# Side-chain swaps in an antibody Fv against a YdbS-like PH domain protein

The target was a YdbS-like PH domain-containing protein from Paenibacillus.

Target sequence: MSNSEELVLWEGKPAGISDRLKEKAKLGILNNTTYKITTQRIIIESGLIGKNIEEVELLRVRDLSVKQSLKDKLIGVGSVTVFSDDISNSSVIFEDIQDAHKVKDIIRKAVREEKSAHNISYRENL

Starting Fv, with heavy chain (HC) and light chain (LC) each numbered sequentially: VH: QVQLVQSGGEVKKPGASVKVSCKASGYNIEKTQVSWVRQAPGQGLEWMGWILARYDSANYEQKFQGRVTMTTDTSTGTAYMELRSLTSDDTAVYYCARMKHYFEGSPFQRVFDVWGQGTTVTVSS VL: DIQLTQSPDSLAVSLGERATINCKSSQSLLYSGLGRDALAWYQQKPGQPPKLLIYWASIRYSGVPDRFSGSGSGTDFTLTISSLQAEDVAVYYCQQDISASWTFGGGTKVDIK

This is the structural model for those sequences.
């Protein structure tokens, strides 16, 4: 599948307030946070005035993990950590999202497809 | 020519379900999200959710969570929206719409660039 | 949740005259650092589905006549029809997608005076 046109593949927000996020929630940091996965990148949008964007290109993703406490599992949330070789964003976390394992699988598929599309396009550079 | 063609109008009783179809032609329905938007008589537009079948990814508006299911039959190029437990407040014209993404570097905007003709669903006792 | 408030609810404008429609957002729609606002405008003629007119607050969609223009930034936006024509009789809606939950304005009905 060609990734010549970028699409949003998944979008979500922090679904609940875990103990680890309670301080951030008190400060209003999570109020406008949105997580997005596209055909080319992983995006965290946040901001109290206007939107700020953090992103990691899928081509730079190295690994994924899901962390889910017993309490998180009961309410159906978890956190997905994305590890990259991007110096400015070596890891980013989708915190307290619904269906975290499914989200990890979406990221994995998107990474494989983007790398495959670029390997076809860039194979002669290896 | 990109088109979305919807199923015909339906009359339902309270408590029933309705399933509206939306057939895509001129593009591959899997390539981008299909959204559903409804409009009650004399009222504005209300977004219900979107589905992207290729990634088994759907996003429903909170008001409809638990009552709506959006699916896609990729073999026929047809999207479906099923709304359950109907009340008279669900009387509306239901539209399917293709999402288009516009990028300006990192940020992007999503709009509805192609709309179906609409399906009138009437819920009356 | 971001609310979009349109004004006026309706207006009547003579053929060839200017129509001005306002949309106010409860929160900024501005992407910081880019200078772009995530606001779109749609036209809905009687008995028809909506049609996209403007995206990024000011960029005309393909095939939209030059008489339609969008302006504004942050929380205050305007759609202008510089010379109203008969086929412009419609309800106009603004839309945002900066939050995960999409919202539309309540609509502005434009009629010929």
């Amino acid at each position: 599948m060609s990734n010549s046109e970028e699409l949003v593949l998944w979008e979500g927000k922090p679904a609940g307030i875990s103990d680890r996020l309670k301080e951030k929630a008190k400060l209003g940091i999570l109020n406008n946070t949105t997580y997005k996965i596209t055909t080319q990148r992983i995006i965290i949008e946040s901001g109290l005035i206007g939107k700020n964007i953090e992103e990691v290109e899928l081509l730079r993703v190295r690994d994924l993990s899901v962390k889910q406490s017993l309490k998180d599992k009961l309410i159906g949330v978890g956190s997905v950590t994305v590890f990259s070789d991007d110096i400015s964003n070596s890891s980013v976390i989708f915190e307290d999202i619904q269906d975290a394992h499914k989200v990890k699988d979406i990221i994995r598929k998107a990474v494989r497809e983007e790398k495959s599309a670029h390997n076809i396009s860039y194979r002669e550079n290896l | 020519q990109v088109q979305l063609v919807q199923s015909g109008g339906e009359v339902k009783k309270p408590g029933a379900s309705v399933k509206v179809s939306c057939k895509a032609s001129g593009y591959n329905i899997e390539k981008t999200q299909v959204s559903w938007v409804r409009q009650a008589p004399g009222q504005g537009l209300e977004w219900m959710g979107w589905i992207l079948a290729r990634y088994d990814s759907a996003n429903y508006e909170q008001k409809f969570q638990g009552r709506v299911t959006m699916t896609t039959d990729t073999s026929t190029g047809t999207a479906y929206m099923e709304l359950r437990s109907l009340t008279s407040d669900d009387t509306a014209v239901y539209y399917c719409a293709r999402m288009k993404h516009y990028f300006e570097g990192s940020p992007f905007q999503r709009v509805f660039d192609v709309w179906g003709q609409g399906t009138t669903v009437t819920v009356s006792s | 949740d971001i609310q979009l408030t349109q004004s006026p609810d309706s207006l009547a404008v003579s053929l060839g005259e200017r129509a001005t429609i306002n949309c106010k957002s409860s929160q900024s729609l501005l992407y910081s650092g880019l200078g772009r606002d995530a606001l779109a405008w749609y036209q809905q003629k009687p008995g028809q589905p909506p049609k996209l007119l403007i995206y990024w607050a000011s960029i005309r969609y393909s095939g939209v006549p030059d008489r339609f223009s969008g302006s504004g930034s942050g929380t205050d936006f305007t759609l202008t029809i510089s010379s109203l024509q008969a086929e412009d009789v419609a309800v106009y809606y603004c839309q945002q997608d900066i939050s995960a939950s999409w919202t539309f304005g309540g609509g502005t009905k434009v009629d010929i005076k």

All structures and outcomes here were computed by a prediction model, not measured, and real binding may differ.

## Step 1: HC Leu52 to Pro and LC Ala100 to Leu

HC Leu52, in CDR-H2, rested against target Leu9, while LC Ala100, in CDR-L3, lay against target Glu11 and Lys13. The two swaps together were predicted to strengthen the complex, and the variant became the template, the design on which further swaps were made.

HC Pro52 kept the Leu9 contact, and LC Leu100 extended its reach to target Gly12 and Thr34. HC Trp50 gained contact with target Val8 and Glu11, including a hydrogen bond to the latter. HC Tyr55 lost touch with target Ala110, and HC Lys100 lost its salt bridge to target Glu5. The compact proline may have let Trp50 approach the target while leucine covered more surface, but this step could not divide the credit.

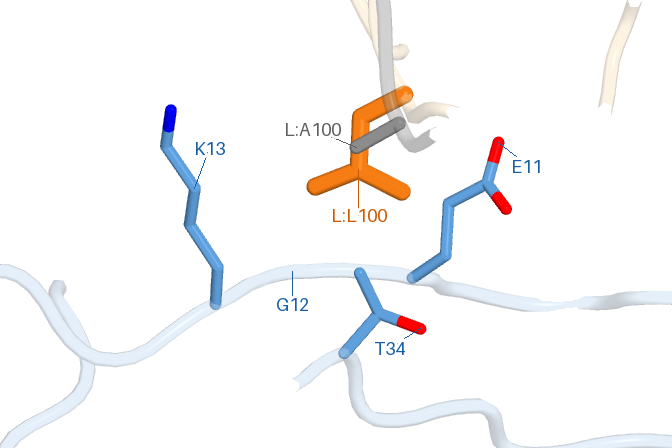
LC Ala100 to Leu, with the old side chain in gray, the new one in orange, and target Glu11, Gly12, Lys13 and Thr34 in blue. Throughout, dashed lines are the polar contacts of just the one model drawn; the text counts only contacts that most of the models share.

## Step 2: HC Thr32 to Arg and HC Phe108 to Val

HC Thr32, in CDR-H1, only grazed target Leu7. HC Phe108, in CDR-H3, leaned on target Ile43. The pair likely made the Fv a tighter binder than the template, and both swaps were carried forward.

Arg32 still only brushed Leu7, and Val108 lay against target Lys36. In CDR-H3, HC His101 gained contact with target Val8 and HC Ser106 a hydrogen bond to target Arg41. HC Trp50 let go of target Glu11, and LC Leu30 lost a backbone hydrogen bond to target Lys51. A smaller residue at 108 may have helped the loop settle, or the arginine may have suited the acidic N-terminal stretch of the target. Neither swap was tried alone.

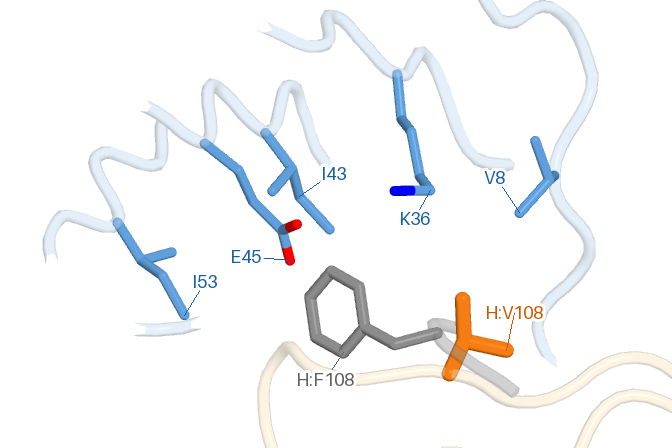
HC Phe108 to Val, shown with target Val8, Lys36, Ile43, Glu45 and Ile53.

## Step 3: HC Arg54 to Tyr

HC Arg54, in CDR-H2, faced a target helix. It formed a salt bridge with Glu113 there and a backbone hydrogen bond to Lys109, whose positive charge lay close to its own. The swap was predicted to be harmful to binding, and the template stayed as it was.

Tyr54 kept the backbone bond, lay against both target residues and hydrogen-bonded to Glu113. Although HC Val108 gained contact with target Val8, CDR-H2 loosened: HC Pro52 left target Leu9, HC Ser57 left target Trp10, and HC Tyr55 lost its bond to Glu113. The salt bridge was probably worth more than relief from the neighbouring like charge.

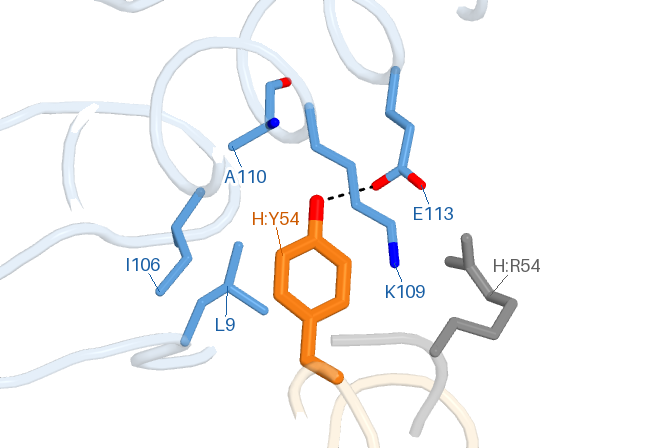
HC Arg54 to Tyr, shown with target Leu9, Ile106, Lys109, Ala110 and Glu113.

## Step 4: LC Ser32 to Gly

LC Ser32, in CDR-L1, made only glancing contact with target Ile49. After the swap, predicted affinity was far lower, and the serine was retained.

Gly32 skimmed target Lys51. The losses appeared in CDR-H3, where HC Ser106 gave up its hydrogen bond to target Arg41 and HC Pro107 came away from target Ile53. The serine's own contacts did not explain so large an effect. Glycine may have made CDR-L1 more flexible and unsettled the neighbouring loop.

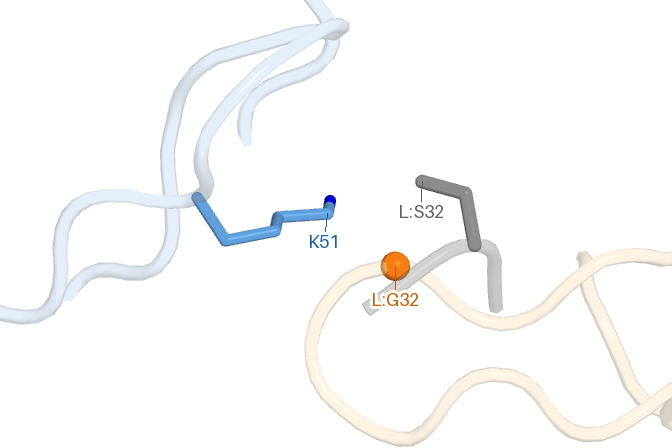
LC Ser32 to Gly near target Lys51, with the old binder laid onto the new pose.

## Step 5: HC Asp56 to Gly and LC Leu100 to Tyr

HC Asp56, in CDR-H2, held target Lys102 through a salt bridge, a backbone hydrogen bond and close packing. LC Leu100 covered target Glu11, Gly12 and Lys13. These swaps were expected to weaken the complex greatly, and neither was kept.

The model could not place the variant on the target with confidence, so no new contacts could be read. Glycine removed the charge that paired with Lys102, and tyrosine may have been too bulky against the target strand. Either could have been responsible.

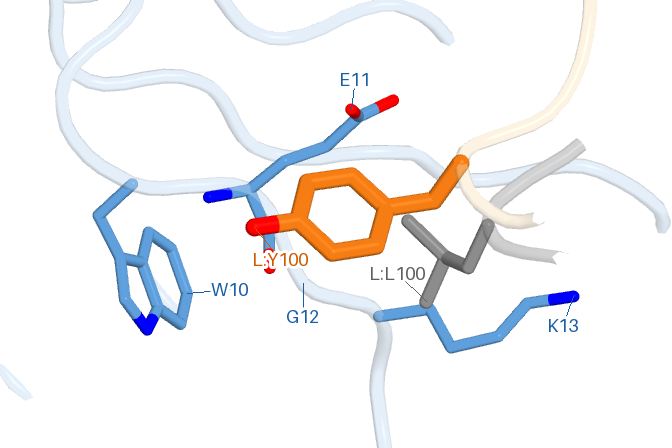
LC Leu100 to Tyr beside target Trp10, Glu11, Gly12 and Lys13, with the variant laid onto the template's pose.

## Step 6: HC His101 to Val and LC Trp102 to Tyr

HC His101 lay along target Leu7 and Val8 and hydrogen-bonded to the Val8 backbone. LC Trp102, in CDR-L3, was at the edge of contact with target Glu11. The variant was modelled as a much looser binder than the template and was set aside.

Val101 only skirted target Glu5, Glu6 and Val8, and HC Ser106 lost its bond to target Arg41. LC Tyr102 did hydrogen-bond to Glu11, and LC Tyr31 gained a bond to target Glu45 and contact with target Ile53. Those gains evidently fell short. The likelier culprit was valine, whose short, nonpolar side chain cannot bond to a backbone as histidine's can, though it was not tested separately.

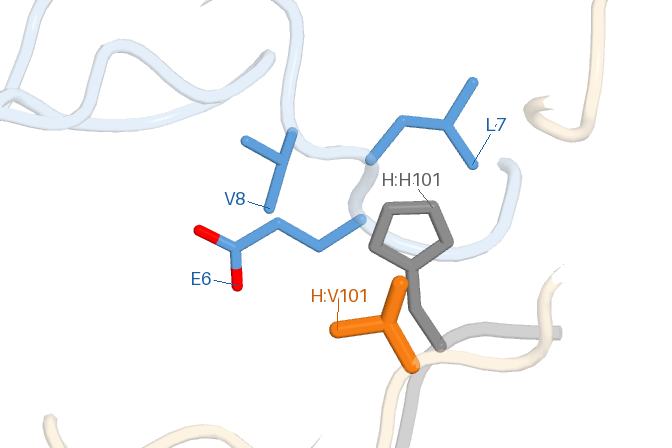
HC His101 to Val, shown with target Glu6, Leu7 and Val8.

## Step 7: LC Tyr31 to Asn and LC Leu100 to Ile

LC Tyr31, in CDR-L1, sat against Ile49 and Gly50 in a target loop, and LC Leu100 spanned target Glu11 to Lys13. For binding, the combination was predicted to be very harmful, so the template was unchanged.

No reliable bound arrangement emerged. Asparagine lacks the broad ring that covered the target loop, and isoleucine branches closer to the backbone than leucine, which may have spoiled the fit at 100. The two effects could not be separated.

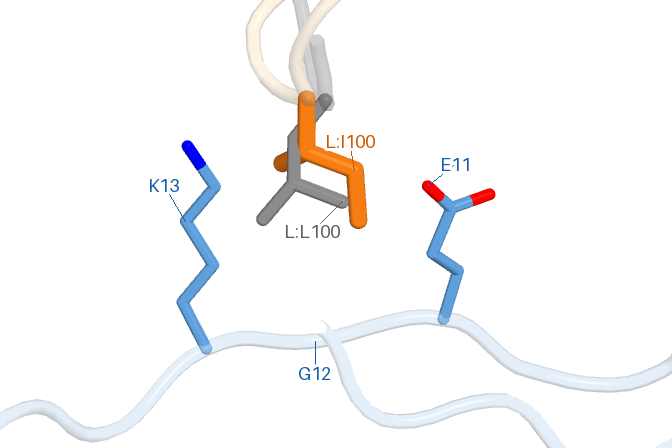
LC Leu100 to Ile, shown with target Glu11, Gly12 and Lys13.

## Step 8: HC Gln33 to Asn

HC Gln33, in CDR-H1, touched target Leu7 and hydrogen-bonded to the backbone of target Val8. After this swap, computed affinity was higher, and the variant became the new template.

Asn33 kept the backbone bond with a side chain one carbon shorter, giving up the Leu7 contact. HC Arg32 now lay against target Glu5, HC Lys100 regained its salt bridge to that residue, and HC Trp50 reached target Trp10. HC Ser106 lost its bond to target Arg41. The shorter amide probably drew the heavy chain closer to the target's N-terminal segment.

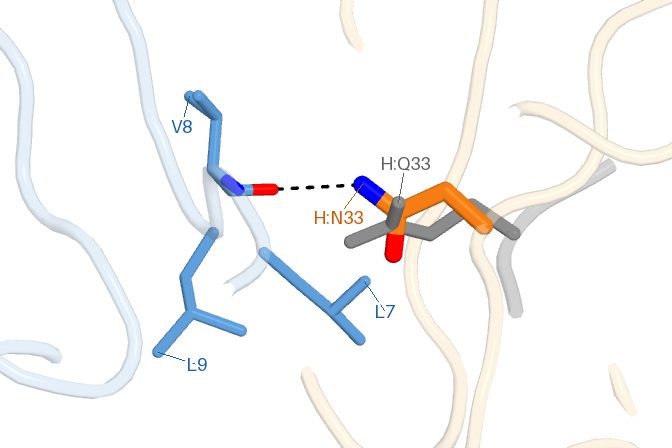
HC Gln33 to Asn, shown with target Leu7, Val8 and Leu9.

## Step 9: HC Pro52 to Leu

HC Pro52 rested on target Leu9, and this swap restored the starting residue. It was expected to weaken the complex sharply, and proline stayed.

The model found no convincing placement for the variant. Leucine had been accommodated in the starting design, but the template appeared to depend on proline's small size or rigid backbone. This suggested that proline had contributed in step 1, although other residues had changed since then.

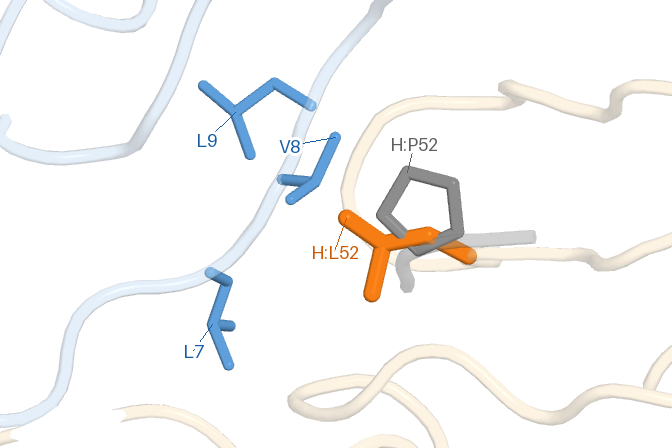
HC Pro52 to Leu, shown with target Leu7, Val8 and Leu9.

## Step 10: HC Ala53 to Gly and HC Ser106 to Ala

HC Ala53, in CDR-H2, had no consistent contact with the target. HC Ser106 touched target Ile53 and hydrogen-bonded to target Glu55. The pair likely left the Fv neither tighter nor looser as a binder, and it was not adopted.

Gly53 also stayed clear of the target. Ala106 lost the hydrogen bond but nestled against both Ile43 and Ile53 of the target. HC Arg54 moved away from the charge of target Lys109, and HC Asp56 no longer pressed against target Lys102. Added nonpolar contact at 106 may have offset the lost bond.

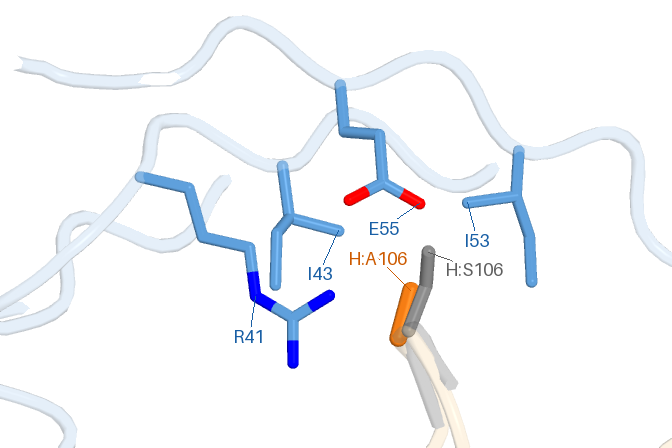
HC Ser106 to Ala, shown with target Arg41, Ile43, Ile53 and Glu55.

## Step 11: HC Glu30 to Gly and HC Pro52 to Leu

HC Glu30, in CDR-H1, lightly brushed target Leu7, and HC Pro52 met target Leu9. The swaps were predicted to be strongly detrimental to binding, and both were dropped.

Gly30 made no lasting contact. Leu52 still reached Leu9, but HC Trp50 lost its hold on target Val8 and Leu9, and HC Lys31 lost a hydrogen bond to target Ser4. New contacts from HC Arg32 to target Leu7 and from LC Leu100 to target Thr34 did not compensate. Given step 9, leucine alone could account for the result, perhaps by keeping Trp50 off the strand.

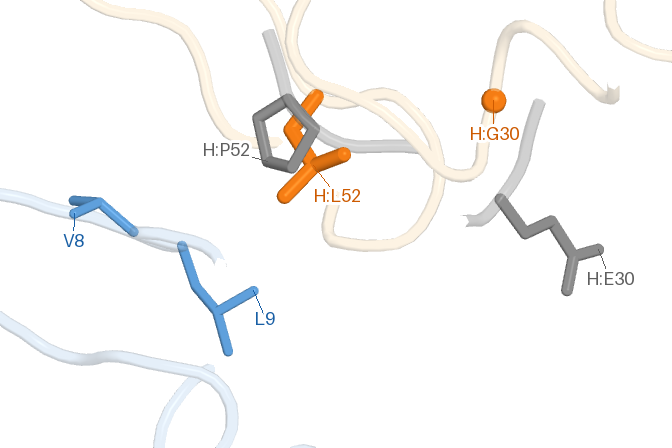
HC Pro52 to Leu and HC Glu30 to Gly, shown with target Val8 and Leu9.

## Step 12: HC Arg32 to Ile and HC Pro52 to Phe

HC Arg32 lay against target Glu5 and formed a salt bridge with it, while HC Pro52 touched target Leu9. With both replaced, expected affinity fell steeply, and the template stood.

Ile32 had no stable partner. Phe52 spread across target Val8 through Glu11, and the Fv shifted on the target. HC Arg54 reached target Leu9, HC His101 bonded to target Glu11 and LC Tyr31 to target Glu45. As in step 11, HC Trp50 lost target Val8 and Leu9, and HC Lys31 lost target Ser4. The large ring probably gained its contacts at Trp50's expense, and the missing salt bridge may have added to the cost.

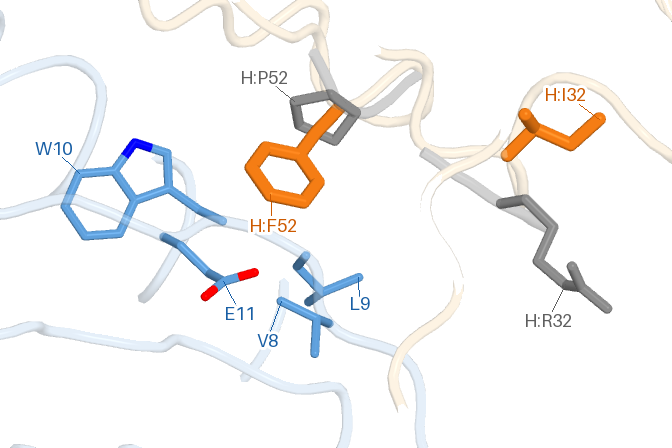
HC Pro52 to Phe and HC Arg32 to Ile by target Val8, Leu9, Trp10 and Glu11, with the old binder laid onto the new pose.

## Step 13: HC Tyr55 to Arg and LC Ser28 to Glu

HC Tyr55 sat between target Leu9 and the helix residues Ile106, Lys109, Ala110 and Glu113, hydrogen-bonding to Glu113 and the Ala110 backbone. LC Ser28, in CDR-L1, scarcely reached target Ile49. The swaps were expected to weaken the complex severely and were not carried forward.

The prediction gave no trustworthy position for the variant. Arginine would put a charge into a partly hydrophobic site beside Lys109 and remove the ring that filled it. That seemed the likelier cause, but step 4 had shown that a lightly engaged CDR-L1 serine could matter too.

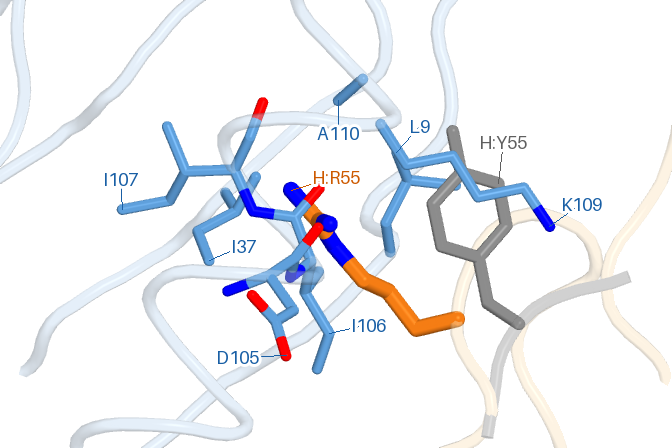
HC Tyr55 to Arg among target residues including Leu9, Ile106, Lys109 and Ala110, with the variant laid onto the template's pose.

## Step 14: HC Glu104 to Ile and LC Ile98 to Tyr

HC Glu104, in CDR-H3, had no regular partner on the target, and LC Ile98, in CDR-L3, touched target Ile49. The modelled variant bound about as tightly as the template, which was retained.

Ile104 remained unengaged. Tyr98 lay against target Lys51, while LC Tyr31 lost target Ile49 and Gly50. The light chain seemed to have traded one contact with this part of the target for another.

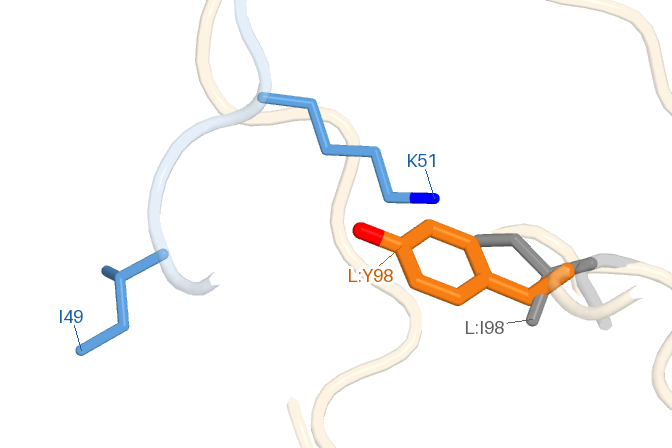
LC Ile98 to Tyr, shown with target Ile49 and Lys51.

## Step 15: LC Ile98 to Tyr

LC Ile98, the neighbour of target Ile49, was here swapped alone. The change was predicted to be inconsequential for binding, and isoleucine was kept.

Tyr98 only grazed target Lys51, and LC Tyr31 again lost target Ile49 and Gly50. Those particular contacts therefore looked dispensable, which left the result of step 7 unexplained by their loss alone. The likeness to step 14 also implied that HC Glu104 to Ile had done little.

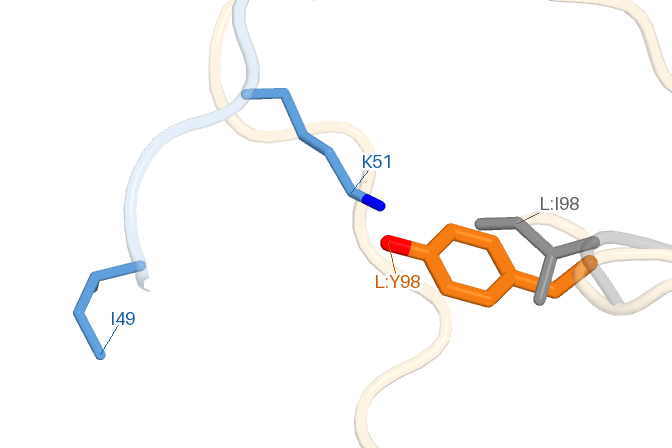
LC Ile98 to Tyr as a single swap, shown with target Ile49 and Lys51.

## The resulting design

The best design was the template from step 8. It carried HC Thr32 to Arg, Gln33 to Asn, Leu52 to Pro and Phe108 to Val, along with LC Ala100 to Leu. It was predicted to bind far better than the start, with a confidently modelled interface.

Final Fv sequence: VH: QVQLVQSGGEVKKPGASVKVSCKASGYNIEKRNVSWVRQAPGQGLEWMGWIPARYDSANYEQKFQGRVTMTTDTSTGTAYMELRSLTSDDTAVYYCARMKHYFEGSPVQRVFDVWGQGTTVTVSS VL: DIQLTQSPDSLAVSLGERATINCKSSQSLLYSGLGRDALAWYQQKPGQPPKLLIYWASIRYSGVPDRFSGSGSGTDFTLTISSLQAEDVAVYYCQQDISLSWTFGGGTKVDIK

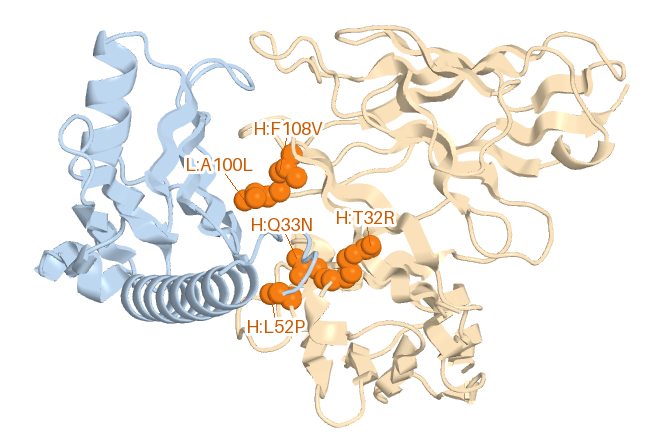
The whole final complex, with the target in pale blue, the binder in pale orange and the side chains that differ from the start as orange spheres.

## What the predictions favored for this target

The predictions favored a close fit along target Glu5 to Lys13. HC Asn33 and His101 supplied polar side chains that bonded to the Val8 backbone, and a compact HC Pro52 sat on Leu9 with HC Trp50 alongside. Positive residues met the acidic ones, with HC Arg32 and Lys100 at Glu5 and HC Arg110 at Glu11. LC Leu100 covered the far end of the stretch.

At the target helix, the favored arrangement was an aromatic HC Tyr55 flanked by complementary charges, HC Arg54 for Glu113 and HC Asp56 for Lys102. In CDR-H3, HC Phe103 and Gly105 engaged target Arg41, and modest side chains at HC 106 to 108 met target Ile53 and Lys36. HC 53, 104 and 106 and LC 98 tolerated the swaps tried, without predicted gain.

The clearest things to avoid were leucine at HC 52, and probably other bulky residues there, tyrosine in place of HC Arg54, and glycine at LC 32. Replacing HC Arg32, Tyr55, Asp56 or His101, or LC Tyr31 or Leu100, was disfavored only in paired swaps, so those warnings were less certain. Throughout, extra contacts at a swapped position counted for little in the predictions when its neighbours lost their hold on the target.